A phenylalanine sits on a helix of the target, a DUF2249 domain-containing protein from Betaproteobacteria, in a site that extends onto neighbouring strands. The binder is a nanobody, numbered sequentially along its chain. All structures and binding effects here are computed and would need experiments to confirm them.

Target sequence, possibly one domain of the protein: MNATTIDRIVVPTVPREQRHATIFARFDALAVGGAFEILNDHDPMPLYFQFDQLRAGQFTWDYLQRGPEEFLVRIGRTRAGAAAGAVENCGDDSTSGCACSGT

Starting nanobody: QVQLVESGGGLVQPGGSLRLSCVASGFTVRSAFMNWFRQAPGKEREFVAGVLDNSDSTYYADSVKGRFTVSRDDAKNTVYLQMNSLKPEDTGVYYCKRGGTRSNPDLWGQGTQVTVSS

Co-folded model of the target and the binder:
């Protein structure tokens, strides 16, 4: 039995270059009213701004635990929205600011 | 009773500068994610810049990086957008936004017009 009924991504276990795609694919698969969690070892502030860039008006962001060692965030989907388009590639780990401004 | 009010927009020549202000009422800007968006005529609203709650961490869209600076004055409960080296493509209505949570939906201001033209 897979007791992973809590929809959670443990971000440090995901290869760095795959984190953006993994998280956004999970968000896009949510039904309206659905949510998933991310667990990170640092405040995932850059990810918040990527959501604001790519899914503005479509999501909520709630800290369930805010450090000092673990950061647990619930990301909810409030409506179906238009895809963010090509900007998603520009928002990846090398140029989007996840690595550049927050680390 | 919560509200965001933007100001500081106007007409400016290319290469010029403007400083936008977003004054919040009914909540503390320090405790929220605060963002600037803009919307050109006939276009979708797009992210410009943001500042994290309880932090100096900021983020910028690639199209404004190096030219715009977002900041927050906790004492005045105000978020600023300093816009330098303005280009015609920066023209649009600029909105201040407080990020949404489960209990509190996104809060948008009414916007302030910025027009960059010769």

In the starting model, binder F47, L52 and Y59 gather around that phenylalanine, target F49. Binder N35 and K97 engage target D52, while CDR3 meets the strand carrying target W61 and D62. Each trial changes the running best and is compared with it.

## Trial 1: CDR2 and CDR3

What happens with L52→N and R102→E?

Prediction: The design ranks far higher and becomes the running best. Binder N52 gives up leucine's contact with target F49, stays against M45 and gains a hydrogen bond to R66. Binder E102 replaces a like-charge encounter with target R74 by a salt bridge, though it lies near the acidic D62. Binder F33 also gains contact with target M45 and F49. Either change could be responsible.

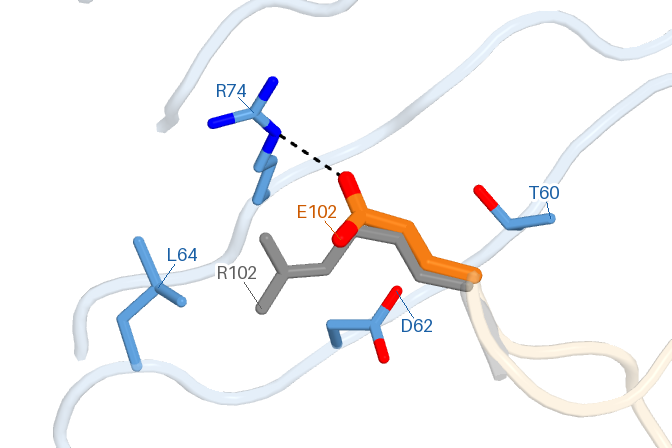
R102→E near target D62 and R74, with old side chains gray, new ones orange and target residues blue. In every panel, a dashed line is a polar contact in that particular model; only those that persist from model to model count as bonds in the text.

## Trial 2: Four polar residues

How do D53→N, T58→V, Y59→V and D106→A fare?

Prediction: They are strongly deleterious, with no reliable binding pose. Binder D53 loses the charge behind its salt bridge to target R66, Y59 the ring against target P46 and F49, and D106 the group that bonds to target G57's backbone. Any of these losses might matter.

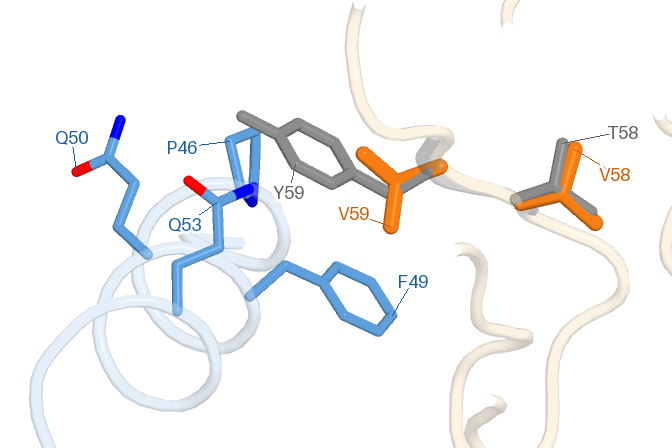
Y59→V and T58→V on the earlier pose, near target P46 and F49.

## Trial 3: Two charges

What about Y59→D with E102→R?

Prediction: The design ranks lower. Binder D59 still touches target F49 but no longer P46, and R102 trades the salt bridge with target R74 for like-charge proximity. Binder N52's hydrogen bond to target R66 also disappears.

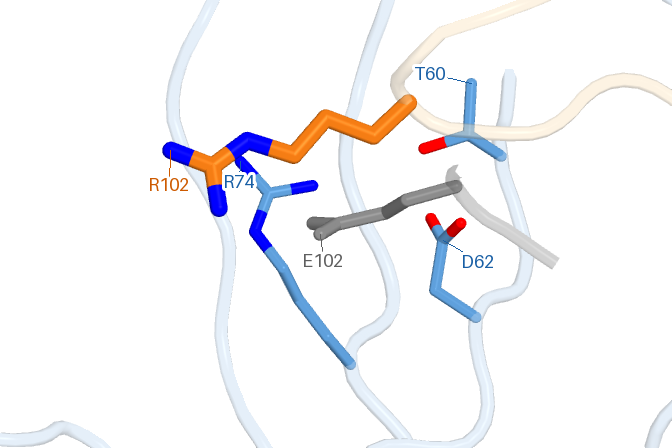
E102→R beside target T60, D62 and R74.

## Trial 4: All three CDRs

Where do F33→Y, N52→S and E102→R lead?

Prediction: The modelled interface improves, giving a new running best. Binder Y33 leaves target M45, stays against Y48 and F49, and hydrogen-bonds to Y63, plausibly through its new hydroxyl. Binder S52 touches target M45 without bonding to R66. With arginine back at binder 102, the salt bridge to target R74 appears dispensable here.

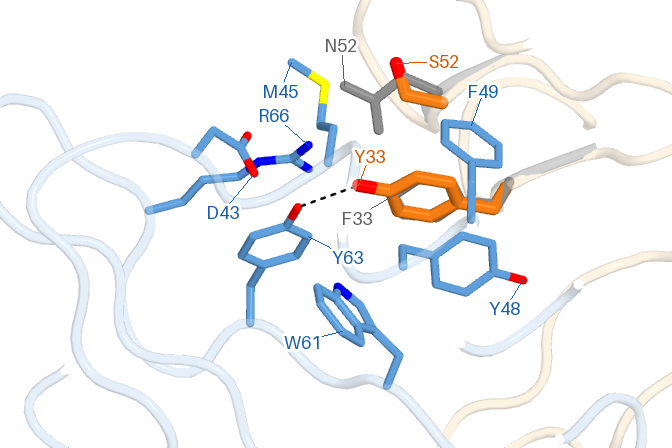
F33→Y and N52→S among target M45, Y48, F49 and Y63.

## Trial 5: Ring, charge and branch

What follows from N35→F, G50→K and R102→V?

Prediction: The set is very damaging, and the nanobody cannot be placed with confidence. Phenylalanine cannot reproduce binder N35's hydrogen bonds to target Y48 and D52. Lysine may also crowd target F49, which binder G50 only grazes.

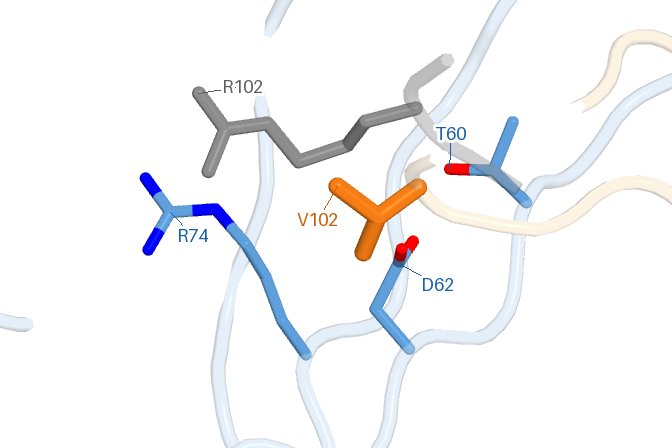
R102→V on the earlier pose, near target D62 and R74.

## Trial 6: Tyrosines and a glycine

What do Y33→A, Y59→T and G100→L do?

Prediction: The design ranks much lower, its pose uncertain. Both binder rings that meet target F49 are removed. Leucine also adds bulk where binder G100 bonds backbone to backbone with target W61, an approach that probably needs little in the way.

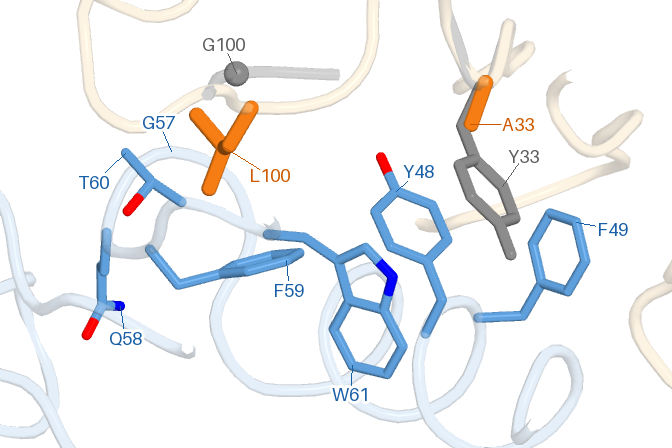
Y33→A and G100→L on the earlier pose, near target Y48, F49 and W61.

## Trial 7: Across the loops

How does the nanobody take Y33→H, S52→A, G99→P and S103→R?

Prediction: The modelled interface deteriorates sharply, and no dependable pose emerges. Histidine may not span tyrosine's reach to target Y63, and proline could restrict the binder backbone just before G100.

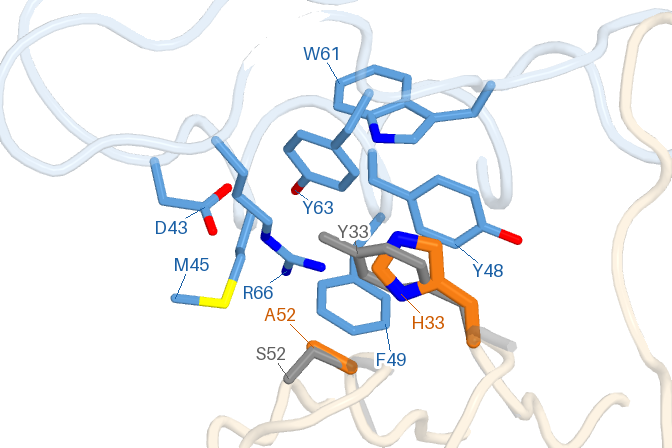
Y33→H and S52→A on the earlier pose, near target M45, Y48 and Y63.

## Trial 8: An acid and a base

What is the effect of Y59→D with S103→R?

Prediction: The pair is neutral, so the running best stands. Binder D59 loses target P46, keeps F49 and adds a hydrogen bond to Q53, perhaps an even trade. Binder 103 has no persistent target contact before or after.

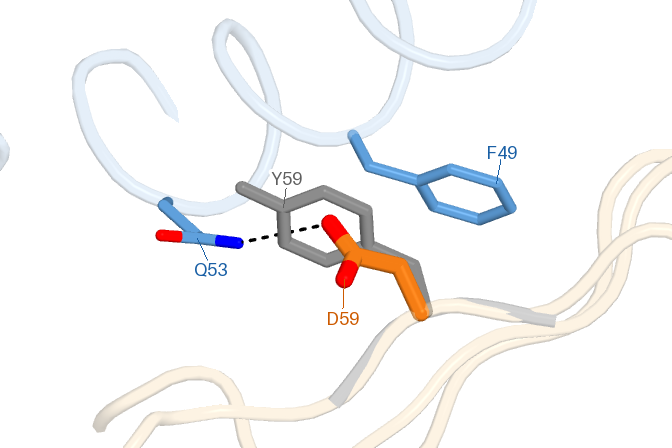
Y59→D near target F49 and Q53, with the old binder laid onto the new pose.

## Trial 9: Size and charge

What comes of Y33→D, S52→G, S57→M and K97→R?

Prediction: The combination is highly deleterious and yields no trustworthy pose. Aspartate puts a charge where binder Y33 lies among target aromatics. Arginine keeps binder K97's charge, but may fit its salt bridge with target D52 less well.

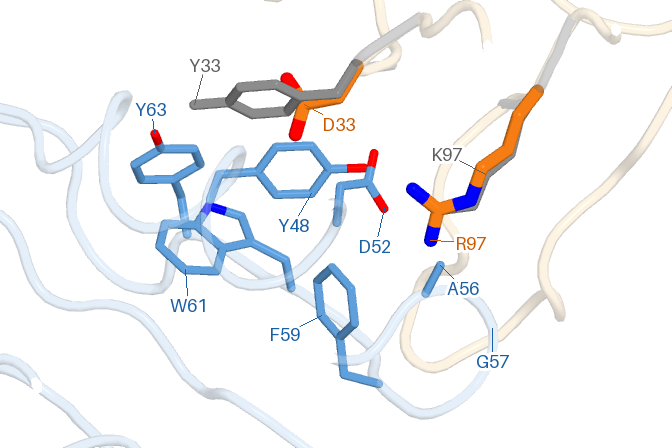
Y33→D and K97→R on the earlier pose, near target Y48, D52 and Y63.

## Trial 10: Beside the strands

How do D53→W, T101→Q and R102→K turn out?

Prediction: They rank far lower, leaving the pose unresolved. Tryptophan replaces the binder's acidic partner for target R66 with a large neutral ring. The other changes sit by target T60 to D62 and could disturb the backbone bonds there.

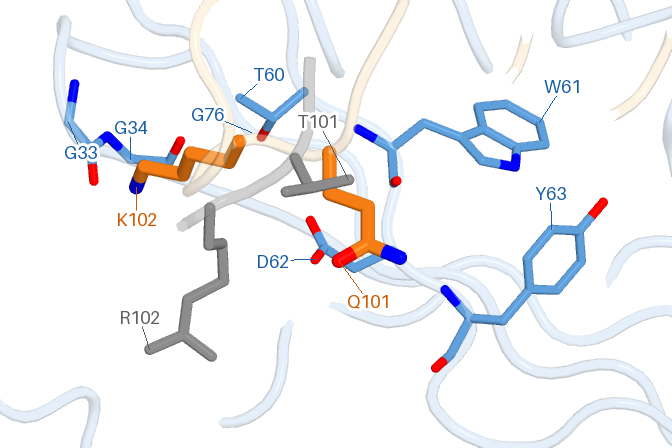
R102→K and T101→Q on the earlier pose, near target T60, W61 and D62.

## Trial 11: Moving a tyrosine

What happens with Y59→I and T101→Y?

Prediction: The pair is severely damaging, with no convincing pose. Binder T101 only brushes target T60 to D62, and a ring may not fit there. Branched isoleucine might also suit target F49 poorly; the contacts do not settle the cause.

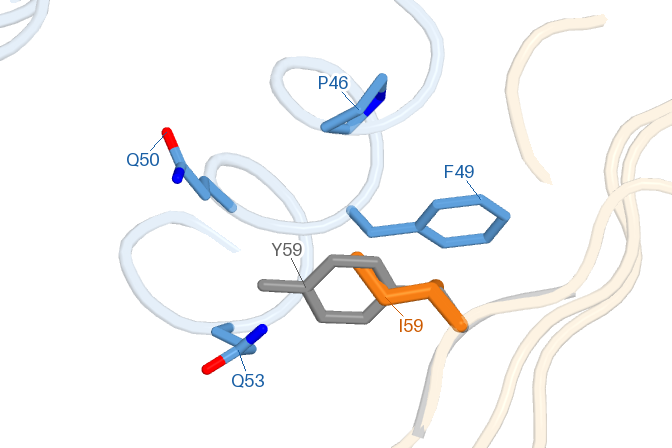
Y59→I on the earlier pose, near target P46 and F49.

## Trial 12: CDR1 and CDR2

What about Y33→R, D53→Y, N54→Y and Y59→S?

Prediction: The ranking falls steeply, and placement is unreliable. The binder loses its rings against target F49 and its salt bridge to R66, while the new tyrosines may crowd that arginine.

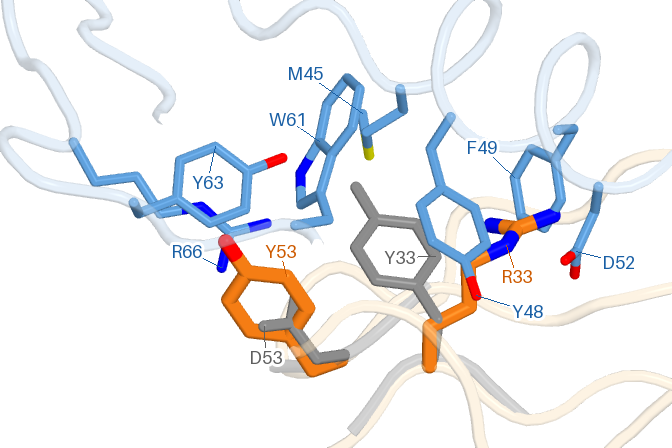
Y33→R and D53→Y on the earlier pose, near target Y48, F49 and R66.

## Trial 13: Larger hydrophobes

Where do V51→L and G100→F leave the design?

Prediction: It ranks much lower, without a credible pose. Binder V51 hardly meets target F49, so disruption of G100's backbone bond to target W61 seems the likelier cause, though neither change is tried alone.

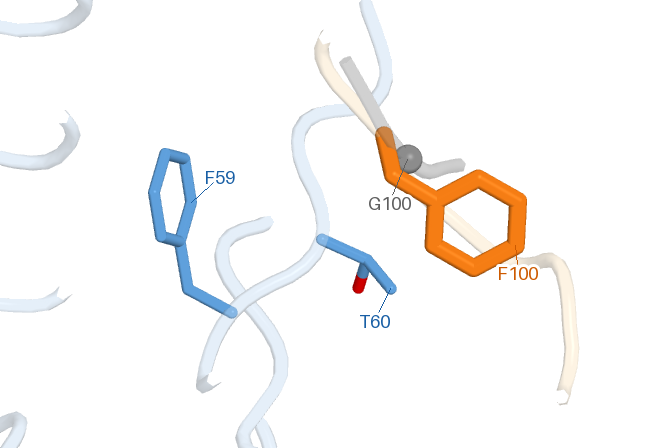
G100→F on the earlier pose, beside target F59 and T60.

## Trial 14: Polar substitutions

How do N35→Y and G100→N fare?

Prediction: They are strongly deleterious, and the pose is again in doubt. Tyrosine may be too large for binder N35's place by target Y48 and D52. Asparagine, like leucine and phenylalanine, may obstruct binder 100's approach to target W61.

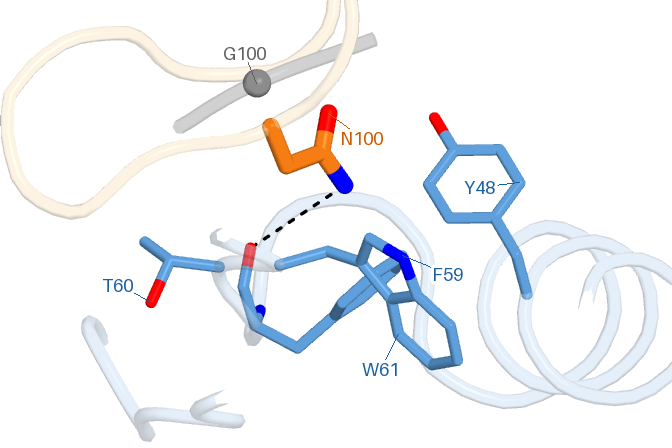
G100→N near target F59, T60 and W61.

## Trial 15: Within CDR2

What do S52→A, D53→S, S57→A and Y59→D bring?

Prediction: The set is advantageous and becomes the running best. Binder A52 touches target F49 as well as M45, and A57 stays on M45; methyl groups should suit this nonpolar patch. Binder S53 swaps the salt bridge to target R66 for hydrogen bonds, including one through backbone. Binder D59 keeps target F49 but loses P46. The pose shifts, adding close contact between binder Y33 and target Y63 while breaking binder N35's bond to target Y48. No single change can take the credit.

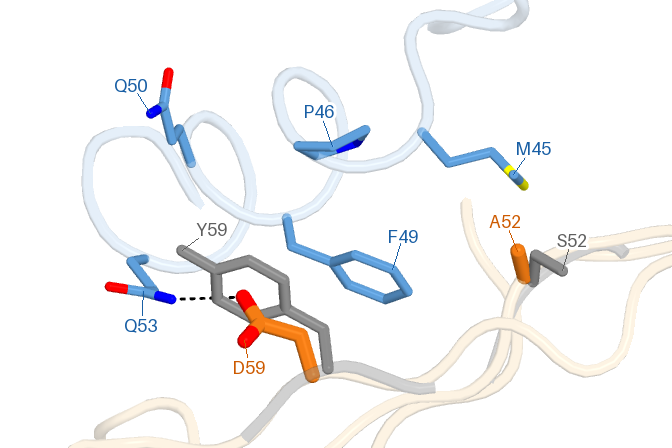
Y59→D and S52→A near target M45, P46 and F49.

## Trial 16: Histidines and an amide

What results from N35→H, K97→H and R102→N?

Prediction: The modelled interface deteriorates greatly as the pose moves. Binder H35 keeps the hydrogen bond to target D52 and adds contact with Y48 and F49, while N102 retains the backbone bond to target D62. But binder H97, shorter than lysine and mostly uncharged, scarcely reaches target D52. The lost salt bridge is a plausible cause.

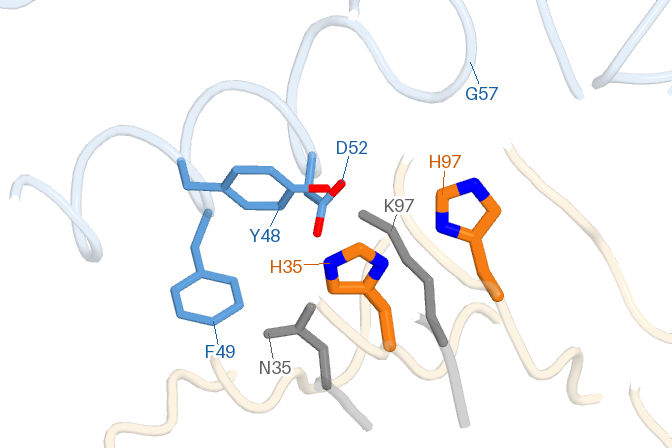
N35→H and K97→H around target Y48, F49 and D52.

## What this target wants

The overall best comes from trial 15. It carries F33→Y, L52→A, D53→S, S57→A and Y59→D, ranks far above the start and has a confidently predicted interface.

Final nanobody: QVQLVESGGGLVQPGGSLRLSCVASGFTVRSAYMNWFRQAPGKEREFVAGVASNSDATDYADSVKGRFTVSRDDAKNTVYLQMNSLKPEDTGVYYCKRGGTRSNPDLWGQGTQVTVSS

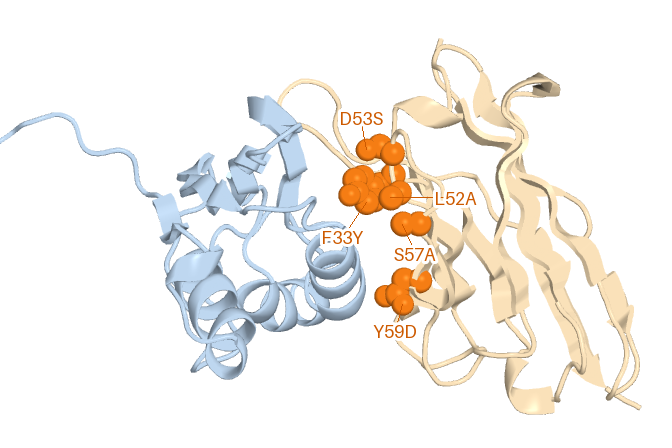
The final complex, with the target pale blue, the binder pale orange and side chains that differ from the start as orange spheres.

The predictions favor a tyrosine at binder 33, set among target Y48, F49 and Y63, and small CDR2 residues: alanines at 52 and 57 against target M45, and serine at 53 bonding to R66. Aspartate is tolerated at binder 59. Binder N35 and K97 supply a hydrogen bond and a positive charge for target D52, with the framework rings F37 and F47, never varied, alongside. Binder G100 and R102 hold target W61 and D62 through backbone bonds, and either charge at 102 appears in improved designs.

The predictions argue against any side chain at binder 100, rings at 35 or 53, losing K97, and replacing Y33 with a small or charged residue. Because changes always come in groups, each of these preferences is an inference.